Our starting design is an 81-residue minibinder that lays its second and third helices against a zinc-binding protein from Archaea.

Here is the target: MRVGVVICGANAERGMIMERAVELYSKKYFDRVIQFSACTVAPSPVILSMSGVEGKHLVSVNGCRSRCADLILNKNGVEPRMSVVMDDVIDRPLGKCESCTAFVFPDITEEEATRMAEAIGQAVEEASKD

And here is the starting binder: SRAERREYLAVLLKEASREPANTPERFERTFVRLNEHREEAFRAGDADREEIATKAINRWASAAAHGGLTLEEKEALLRSV

Co-folded model of the target and the binder:
């Protein structure tokens, strides 16, 4: 059984951290997870059950305290077992998640991405439990 | 190789563009087609293809509400792998 991971498509600095974190965690967990963007789930939440993902084996990953992945899931009656929020993982103030022009903010650190990847991995481990 | 990754992605992008995804039924049908490729990669233990299919699905889904991926967006995605 795979853990479902629904990820907010964060922008700007947050999107850069998220993209690298996803690369890192997925290399370790590729055979144990199935990943979706929140944009994939929003129009048709049945996609989760079609992919064999339901209930207690779901992780949400949010790029900021707006918790957009959680909002999309909750709006569709789905509650993730674990929810990761980048602001709870990265100690410094992060820029706003304002636009789809994330490519203008390249200065993230590998340490920040690694911390985020570790948080996602820990959530996956917890969500894999019965 | 990079050339093999790009060829695989090109197939996925062609599948994603086969019909508009402007109704729930069309969106789900397109998702199923793309996800079949991802499930094939998963069963083969092919992490590279699984990652590429995930990227394609996610980018296609984000673009579906706006009429699908533009040629420029497809080209950018091909360069990224």
């Amino acid at each position: 059984m795979r853990v479902g991971v629904v990820i907010c498509g964060a922008n700007a600095e947050r999107g850069m951290i998220m993209e690298r974190a996803v690369e890192l965690y997925s290399k370790k967990y590729f055979d144990r997870v199935i990943q979706f963007s929140a944009c994939t789930v929003a129009p048709s939440p049945v996609i989760l059950s079609m992919s064999g993902v339901e209930g207690k084996h779901l992780v949400s990953v949010n790029g900021c305290r707006s918790r957009c992945a959680d909002l999309i899931l909750n709006k569709n009656g789905v509650e993730p077992r674990m929810s990761v929020v980048m602001d709870d993982v990265i100690d410094r103030p992060l820029g706003k998640c304002e636009s789809c022009t994330a490519f203008v903010f390249p200065d993230i650190t590998e340490e920040e991405a690694t911390r985020m990847a570790e948080a996602i991995g820990q959530a996956v481990e917890e969500a894999s439990k019965d | 190789s990079r050339a093999e990754r790009r060829e695989y992605l090109a197939v996925l992008l062609k599948e994603a563009s086969r019909e508009p995804a402007n109704t729930p039924e069309r969106f789900e049908r397109t998702f199923v087609r793309l996800n079949e490729h991802r499930e094939e990669a998963f069963r083969a233990g092919d992490a590279d293809r699984e990652e590429i299919a995930t990227k394609a699905i996610n980018r296609w889904a984000s673009a579906a509400a706006h009429g699908g991926l533009t040629l420029e967006e497809k080209e950018a995605l091909l360069r990224s792998v």

The structures and binding effects I describe, however plausible, are all computed and none has been measured.

On the binder's second helix, F27 and F31 rest against the target's T40 and I47, and E28 hydrogen-bonds to the target's S44. Further along, R38 hydrogen-bonds to the backbone of the target's Q35, in a strand, while E39 forms a salt bridge with the target's R2 and F42 lies against it. From the third helix, A47 meets the target's F30, and N58 hydrogen-bonds to the backbone of the target's S37. Every substitution is made in the binder, and each trial is compared with the current lead, initially this design.

We begin with Y8F, and my guess from the prediction is that it leaves binding unchanged. Position 8 is on the first helix, and neither ring makes lasting contact with the target, so the lost hydroxyl has no interface role to give up. We keep the tyrosine.

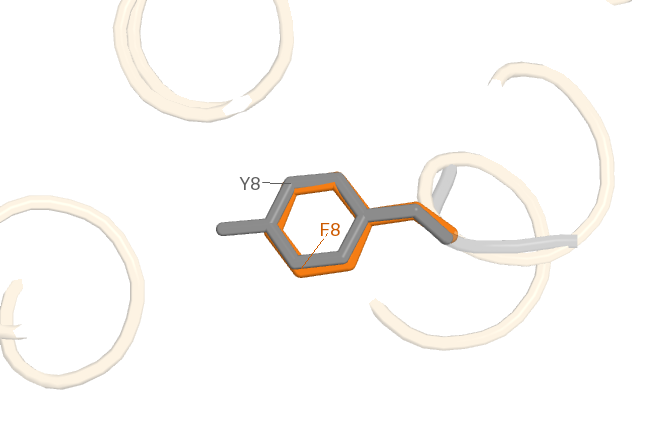
Y8F, with the old side chain in gray and the new one in orange; target residues, blue in these close-ups, are too distant to appear here. Each close-up shows one of several predicted models, with close polar atoms joined by dashes; a bond that most other predictions lack is treated as absent in the text.

Next is F31Y, whose predicted effect on binding is neutral. The phenylalanine sits against the target's F36, T40 and I47. Tyrosine keeps T40 and I47 and adds a hydrogen bond to the target's S51, but loses steady contact with F36. Gain and loss may cancel, and the current lead stands.

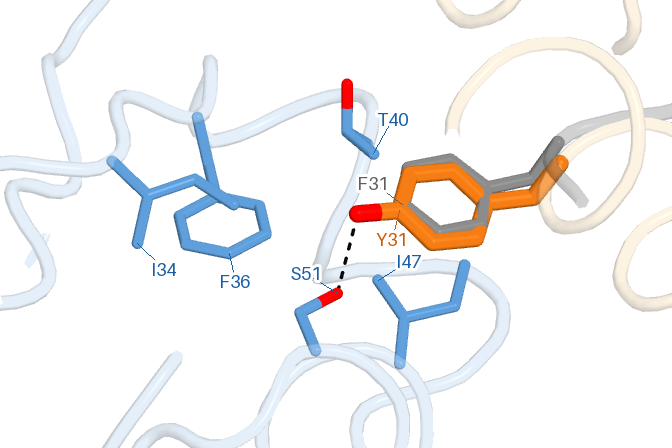
F31Y among the target's I34, F36, T40, I47 and S51.

With A44S applied, binding is presumably maintained. This second-helix position has no persistent contact with the target as alanine or serine, so the added hydroxyl finds no partner there. Alanine stays.

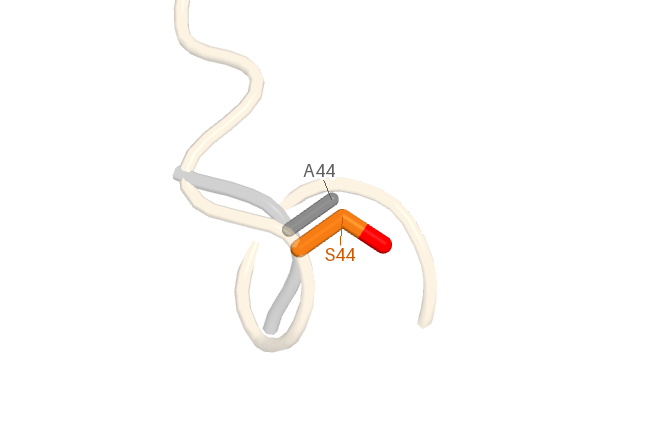
A44S, with no target residue near enough to draw.

Now take F27Y and F31Y together: versus the current lead, the pair is predicted to bind better. F27 lies against the target's T40, P43 and I47, whereas Y27 hydrogen-bonds to the backbone of T40 and rests on P43 and S44. Y31 again reaches the target's S51, and the binder's N58 gains a hydrogen bond to T40. Since F31Y alone is neutral, I infer that Y27 makes the difference, by itself or in cooperation with Y31. Both tyrosines go into the current lead.

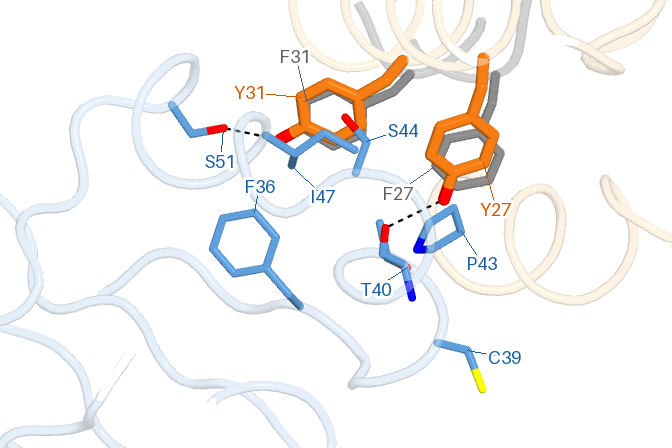
F27Y and F31Y beside the target's F36, T40, P43, S44, I47 and S51.

After E50D, predicted binding is tentatively unchanged. This third-helix glutamate only grazes the target's F30 and V33, and the shorter aspartate grazes just F30. Neither acid seems to get much from these greasy neighbors, and we stay with glutamate.

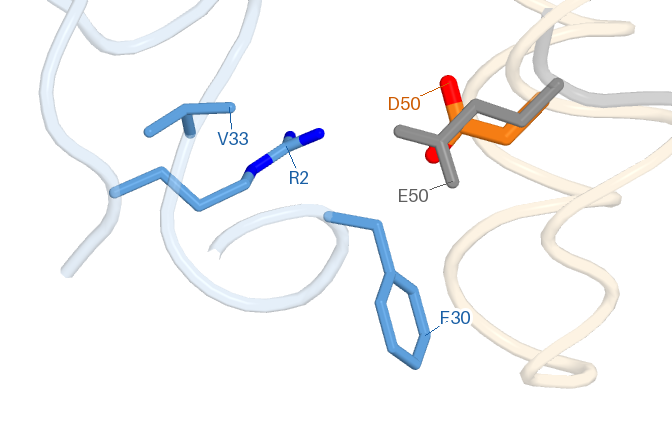
E50D near the target's R2, F30 and V33.

For N22D, my guess from the model is that it strengthens binding. Position 22 lies in a binder loop and has no steady target contact before or after, so the contacts don't explain the gain. An aspartate might stabilize the loop, but that is speculation. D22 is carried forward.

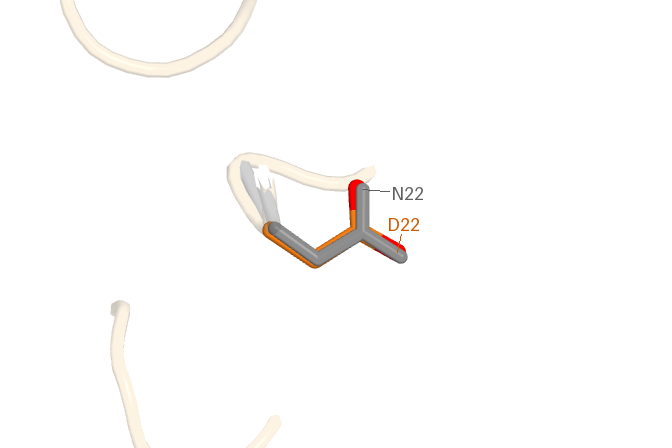
N22D, with no target residue within drawing range.

The next trial is Y27F, and its computed effect is unfavorable for binding. Phenylalanine still covers the target's T40, P43, S44 and I47, but without a hydroxyl it cannot hydrogen-bond to the T40 backbone. The binder's N58 also loses its bond to T40 and its contact with the target's F36, while the binder's S62 picks up the target's C39. Here the hydroxyl alone is removed, which suggests that it helps organize the polar contacts around T40. We keep Y27.

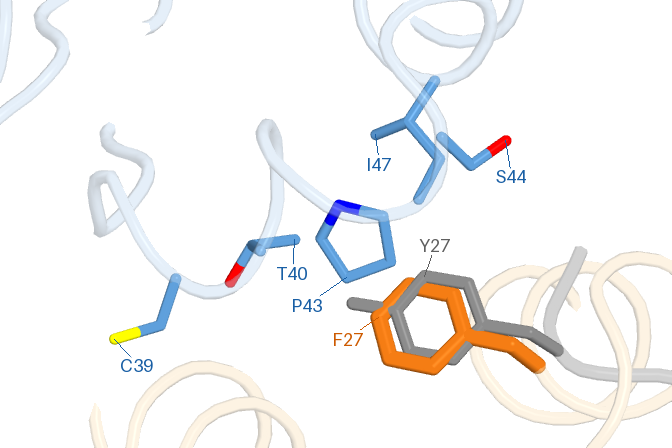
Y27F beside the target's C39, T40, P43, S44 and I47.

With R38K applied, binding is presumably much reduced. Arginine lies along the target's I34 and hydrogen-bonds to the backbone of Q35. With lysine, the model cannot place the binder reliably, so there are no new contacts to inspect. The charge is conserved, so I suspect that arginine's reach and its flat, hydrogen-bonding guanidinium group are what suit this strand. R38 stays.

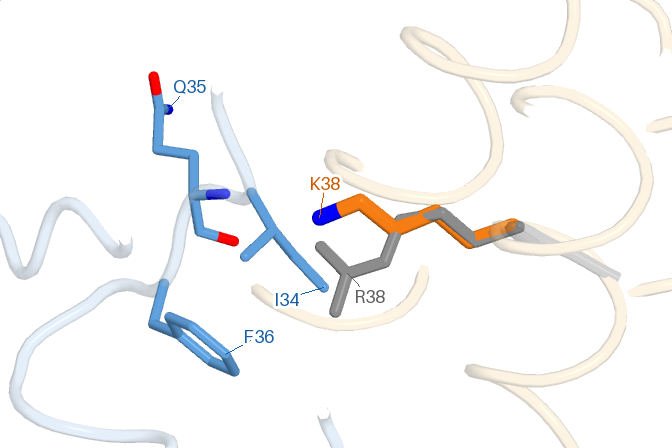
R38K laid onto the earlier design's pose, by the target's I34, Q35 and F36.

Then comes H37F, which is predicted to bind far worse than the current lead. Neither side chain at this second-helix position keeps contact with the target, yet the pose shifts: the binder's E28 leaves the target's V46, and N58 leaves the target's F36. The effect appears indirect, perhaps through the way the binder's helices fit together. We retain histidine.

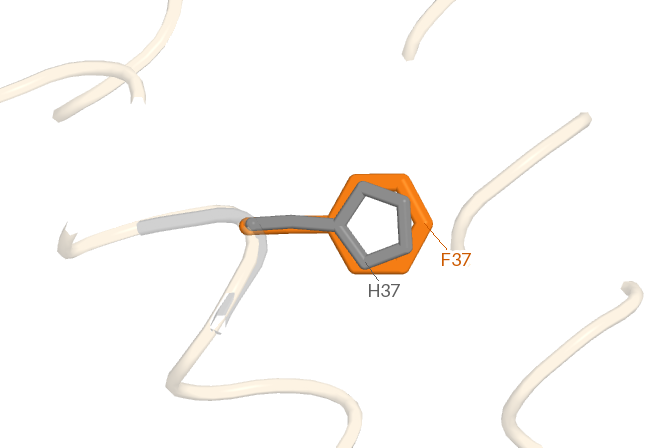
H37F, with the old binder laid onto the new pose and no target residue close enough to show.

After I57R, predicted binding falls sharply. The isoleucine, on the third helix, only brushes the target's T40, and the arginine variant has no trustworthy placement. So light a contact hardly explains the loss, though a long, charged side chain may crowd the interface or disturb the binder's own packing. I57 remains.

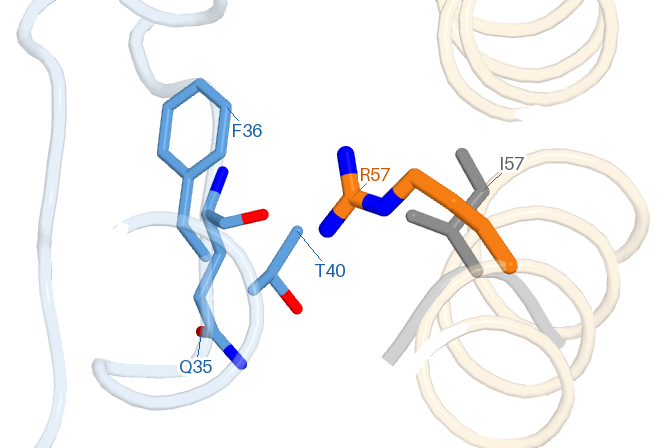
I57R laid onto the earlier design's pose, near the target's Q35, F36 and T40.

Consider Y27F with Y31F; my guess from the prediction is that the pair weakens binding. Both rings stay against the target, but its T40 backbone and S51 lose their tyrosine partners. N58 again gives up the target's F36 and its bond to T40. Y27F alone is also unfavorable, so this says little about the hydroxyl at 31. Both tyrosines are kept.

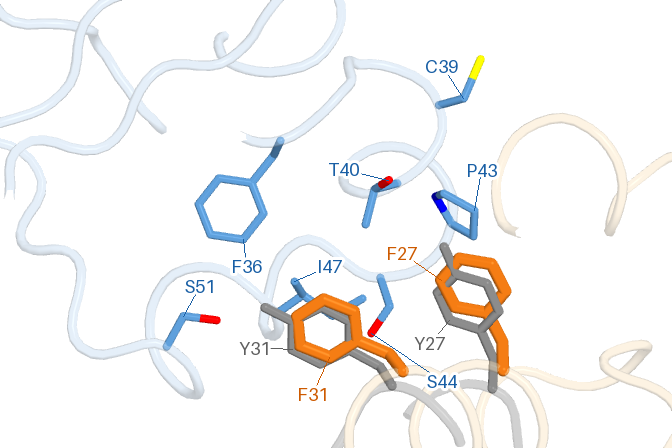
Y27F and Y31F among the target's F36, T40, P43, S44, I47 and S51.

We turn to E50I, whose computed effect is favorable for binding. Where glutamate skims the target's R2, F30 and V33, isoleucine settles against F30, and the binder's F42 gains contact with the target's I34. Swapping one acid for another made no clear difference, so the likely advantage is a nonpolar side chain facing an aromatic ring. I50 joins the current lead.

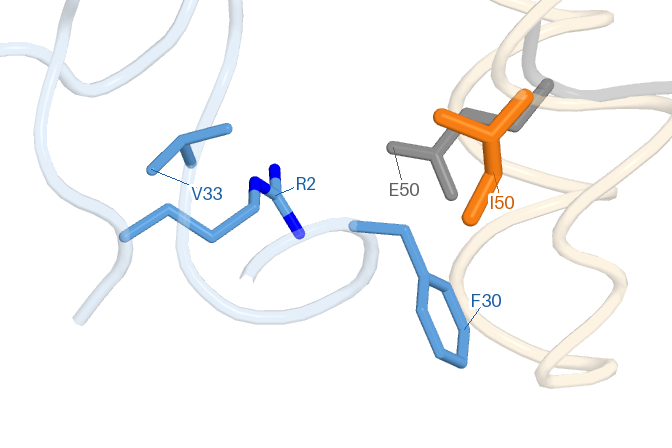
E50I near the target's R2, F30 and V33.

With Y31N and E39Y applied, binding is presumably far weaker. In the current lead, Y31 touches the target's F36, T40 and I47 and bonds to S51, while E39 pairs with the target's R2. Asparagine is too small to stand in for the ring, and tyrosine cannot form the salt bridge. The variant has no dependable docked structure, and I cannot divide the blame. Neither substitution is kept.

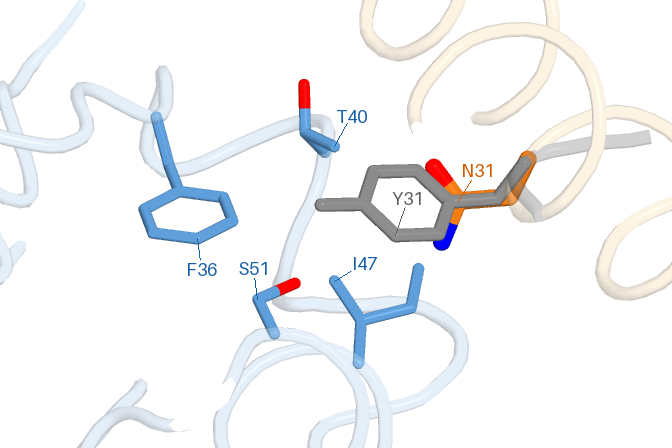
Y31N laid onto the earlier design's pose, among the target's F36, T40, I47 and S51.

Versus the current lead, Y31K with F42M is expected to bind far worse. Lysine would bring a charge to the largely nonpolar patch under Y31, and methionine replaces the ring that lies across the target's R2, D31 and I34. The model finds no convincing arrangement for the complex. Either change could be responsible, and we drop both.

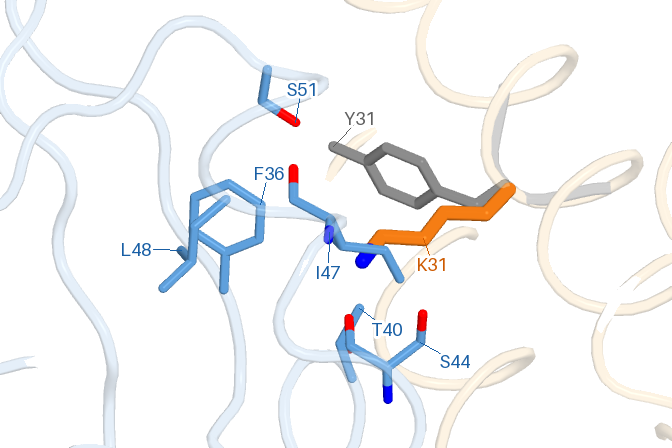
Y31K laid onto the earlier design's pose, by the target's F36, T40, I47 and S51.

After R38N, predicted binding is greatly reduced. Asparagine can hydrogen-bond, but it is probably too short to lie along the target's I34 and reach the Q35 backbone. As with lysine, the binder's position becomes uncertain, suggesting that neither charge nor polarity alone replaces arginine. We keep R38.

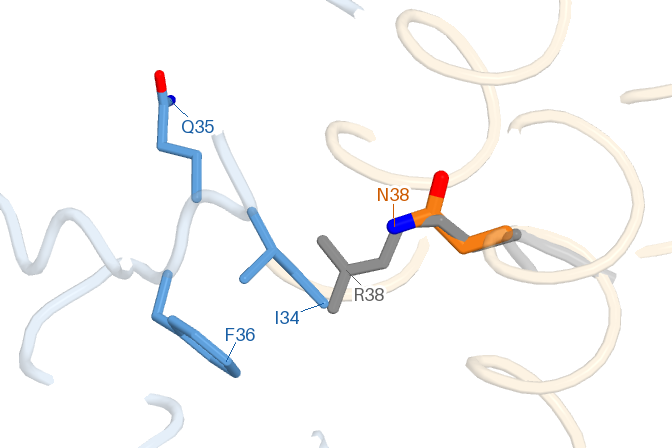
R38N laid onto the earlier design's pose, by the target's I34, Q35 and F36.

For Y27M with V32F, my guess from the model is weaker binding. Methionine keeps only the target's P43, giving up S44, I47 and the bond to the T40 backbone, and N58 loses its hold on the target's F36 and T40. On the same helix, F32 leans on the target's M50, which valine merely skirts. The losses resemble those with Y27F, making position 27 my suspect, although V32F is not tested alone. The current lead stands.

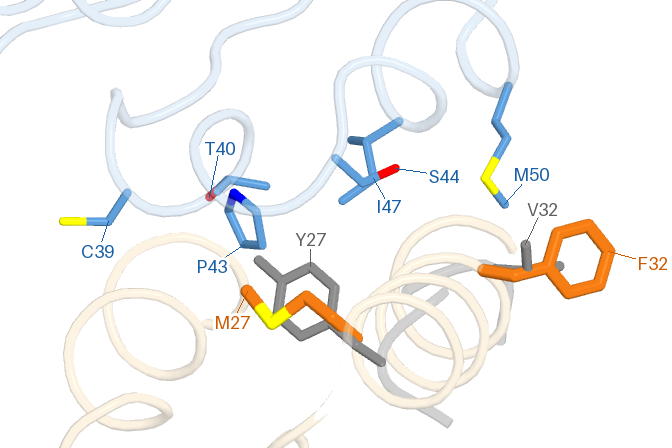
Y27M and V32F near the target's T40, P43, S44, I47 and M50.

The best design overall therefore carries N22D, F27Y, F31Y and E50I. It is predicted to bind far better than the start, with a confidently modelled interface.

Here is its sequence: SRAERREYLAVLLKEASREPADTPERYERTYVRLNEHREEAFRAGDADRIEIATKAINRWASAAAHGGLTLEEKEALLRSV

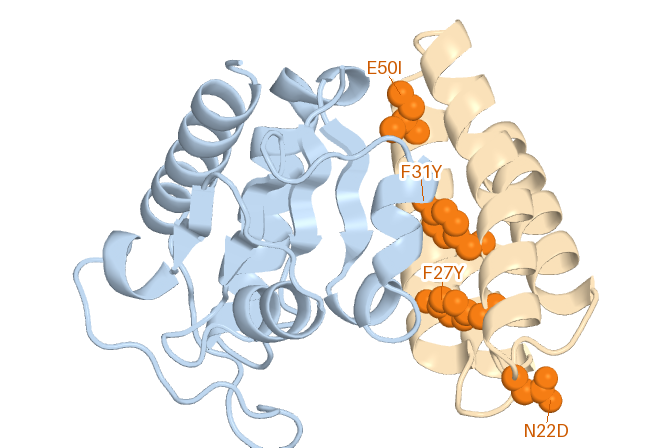
The final complex, with the target in pale blue, the binder in pale orange and the side chains that differ from the start as orange spheres.

So what does this target want? The predictions favor aromatic rings over its T40, P43 and I47: tyrosine at binder position 27, bonding to the T40 backbone with N58 alongside, and tyrosine or perhaps phenylalanine at 31. They favor arginine at 38 for the strand at the target's I34 and Q35, and a nonpolar residue such as isoleucine at 50 against the target's F30. Aspartate at 22 is preferred for reasons the contacts leave open.

The modelled interface also retains E28 at the target's S44, and E39 and F42 at its R2, though none is tested in isolation. The predictions argue against removing the hydroxyl at 27, putting lysine or asparagine at 38 and, from paired substitutions only, giving up the ring at 31. They also argue against H37F and I57R, a reminder that a residue with little or no target contact is not necessarily free to change.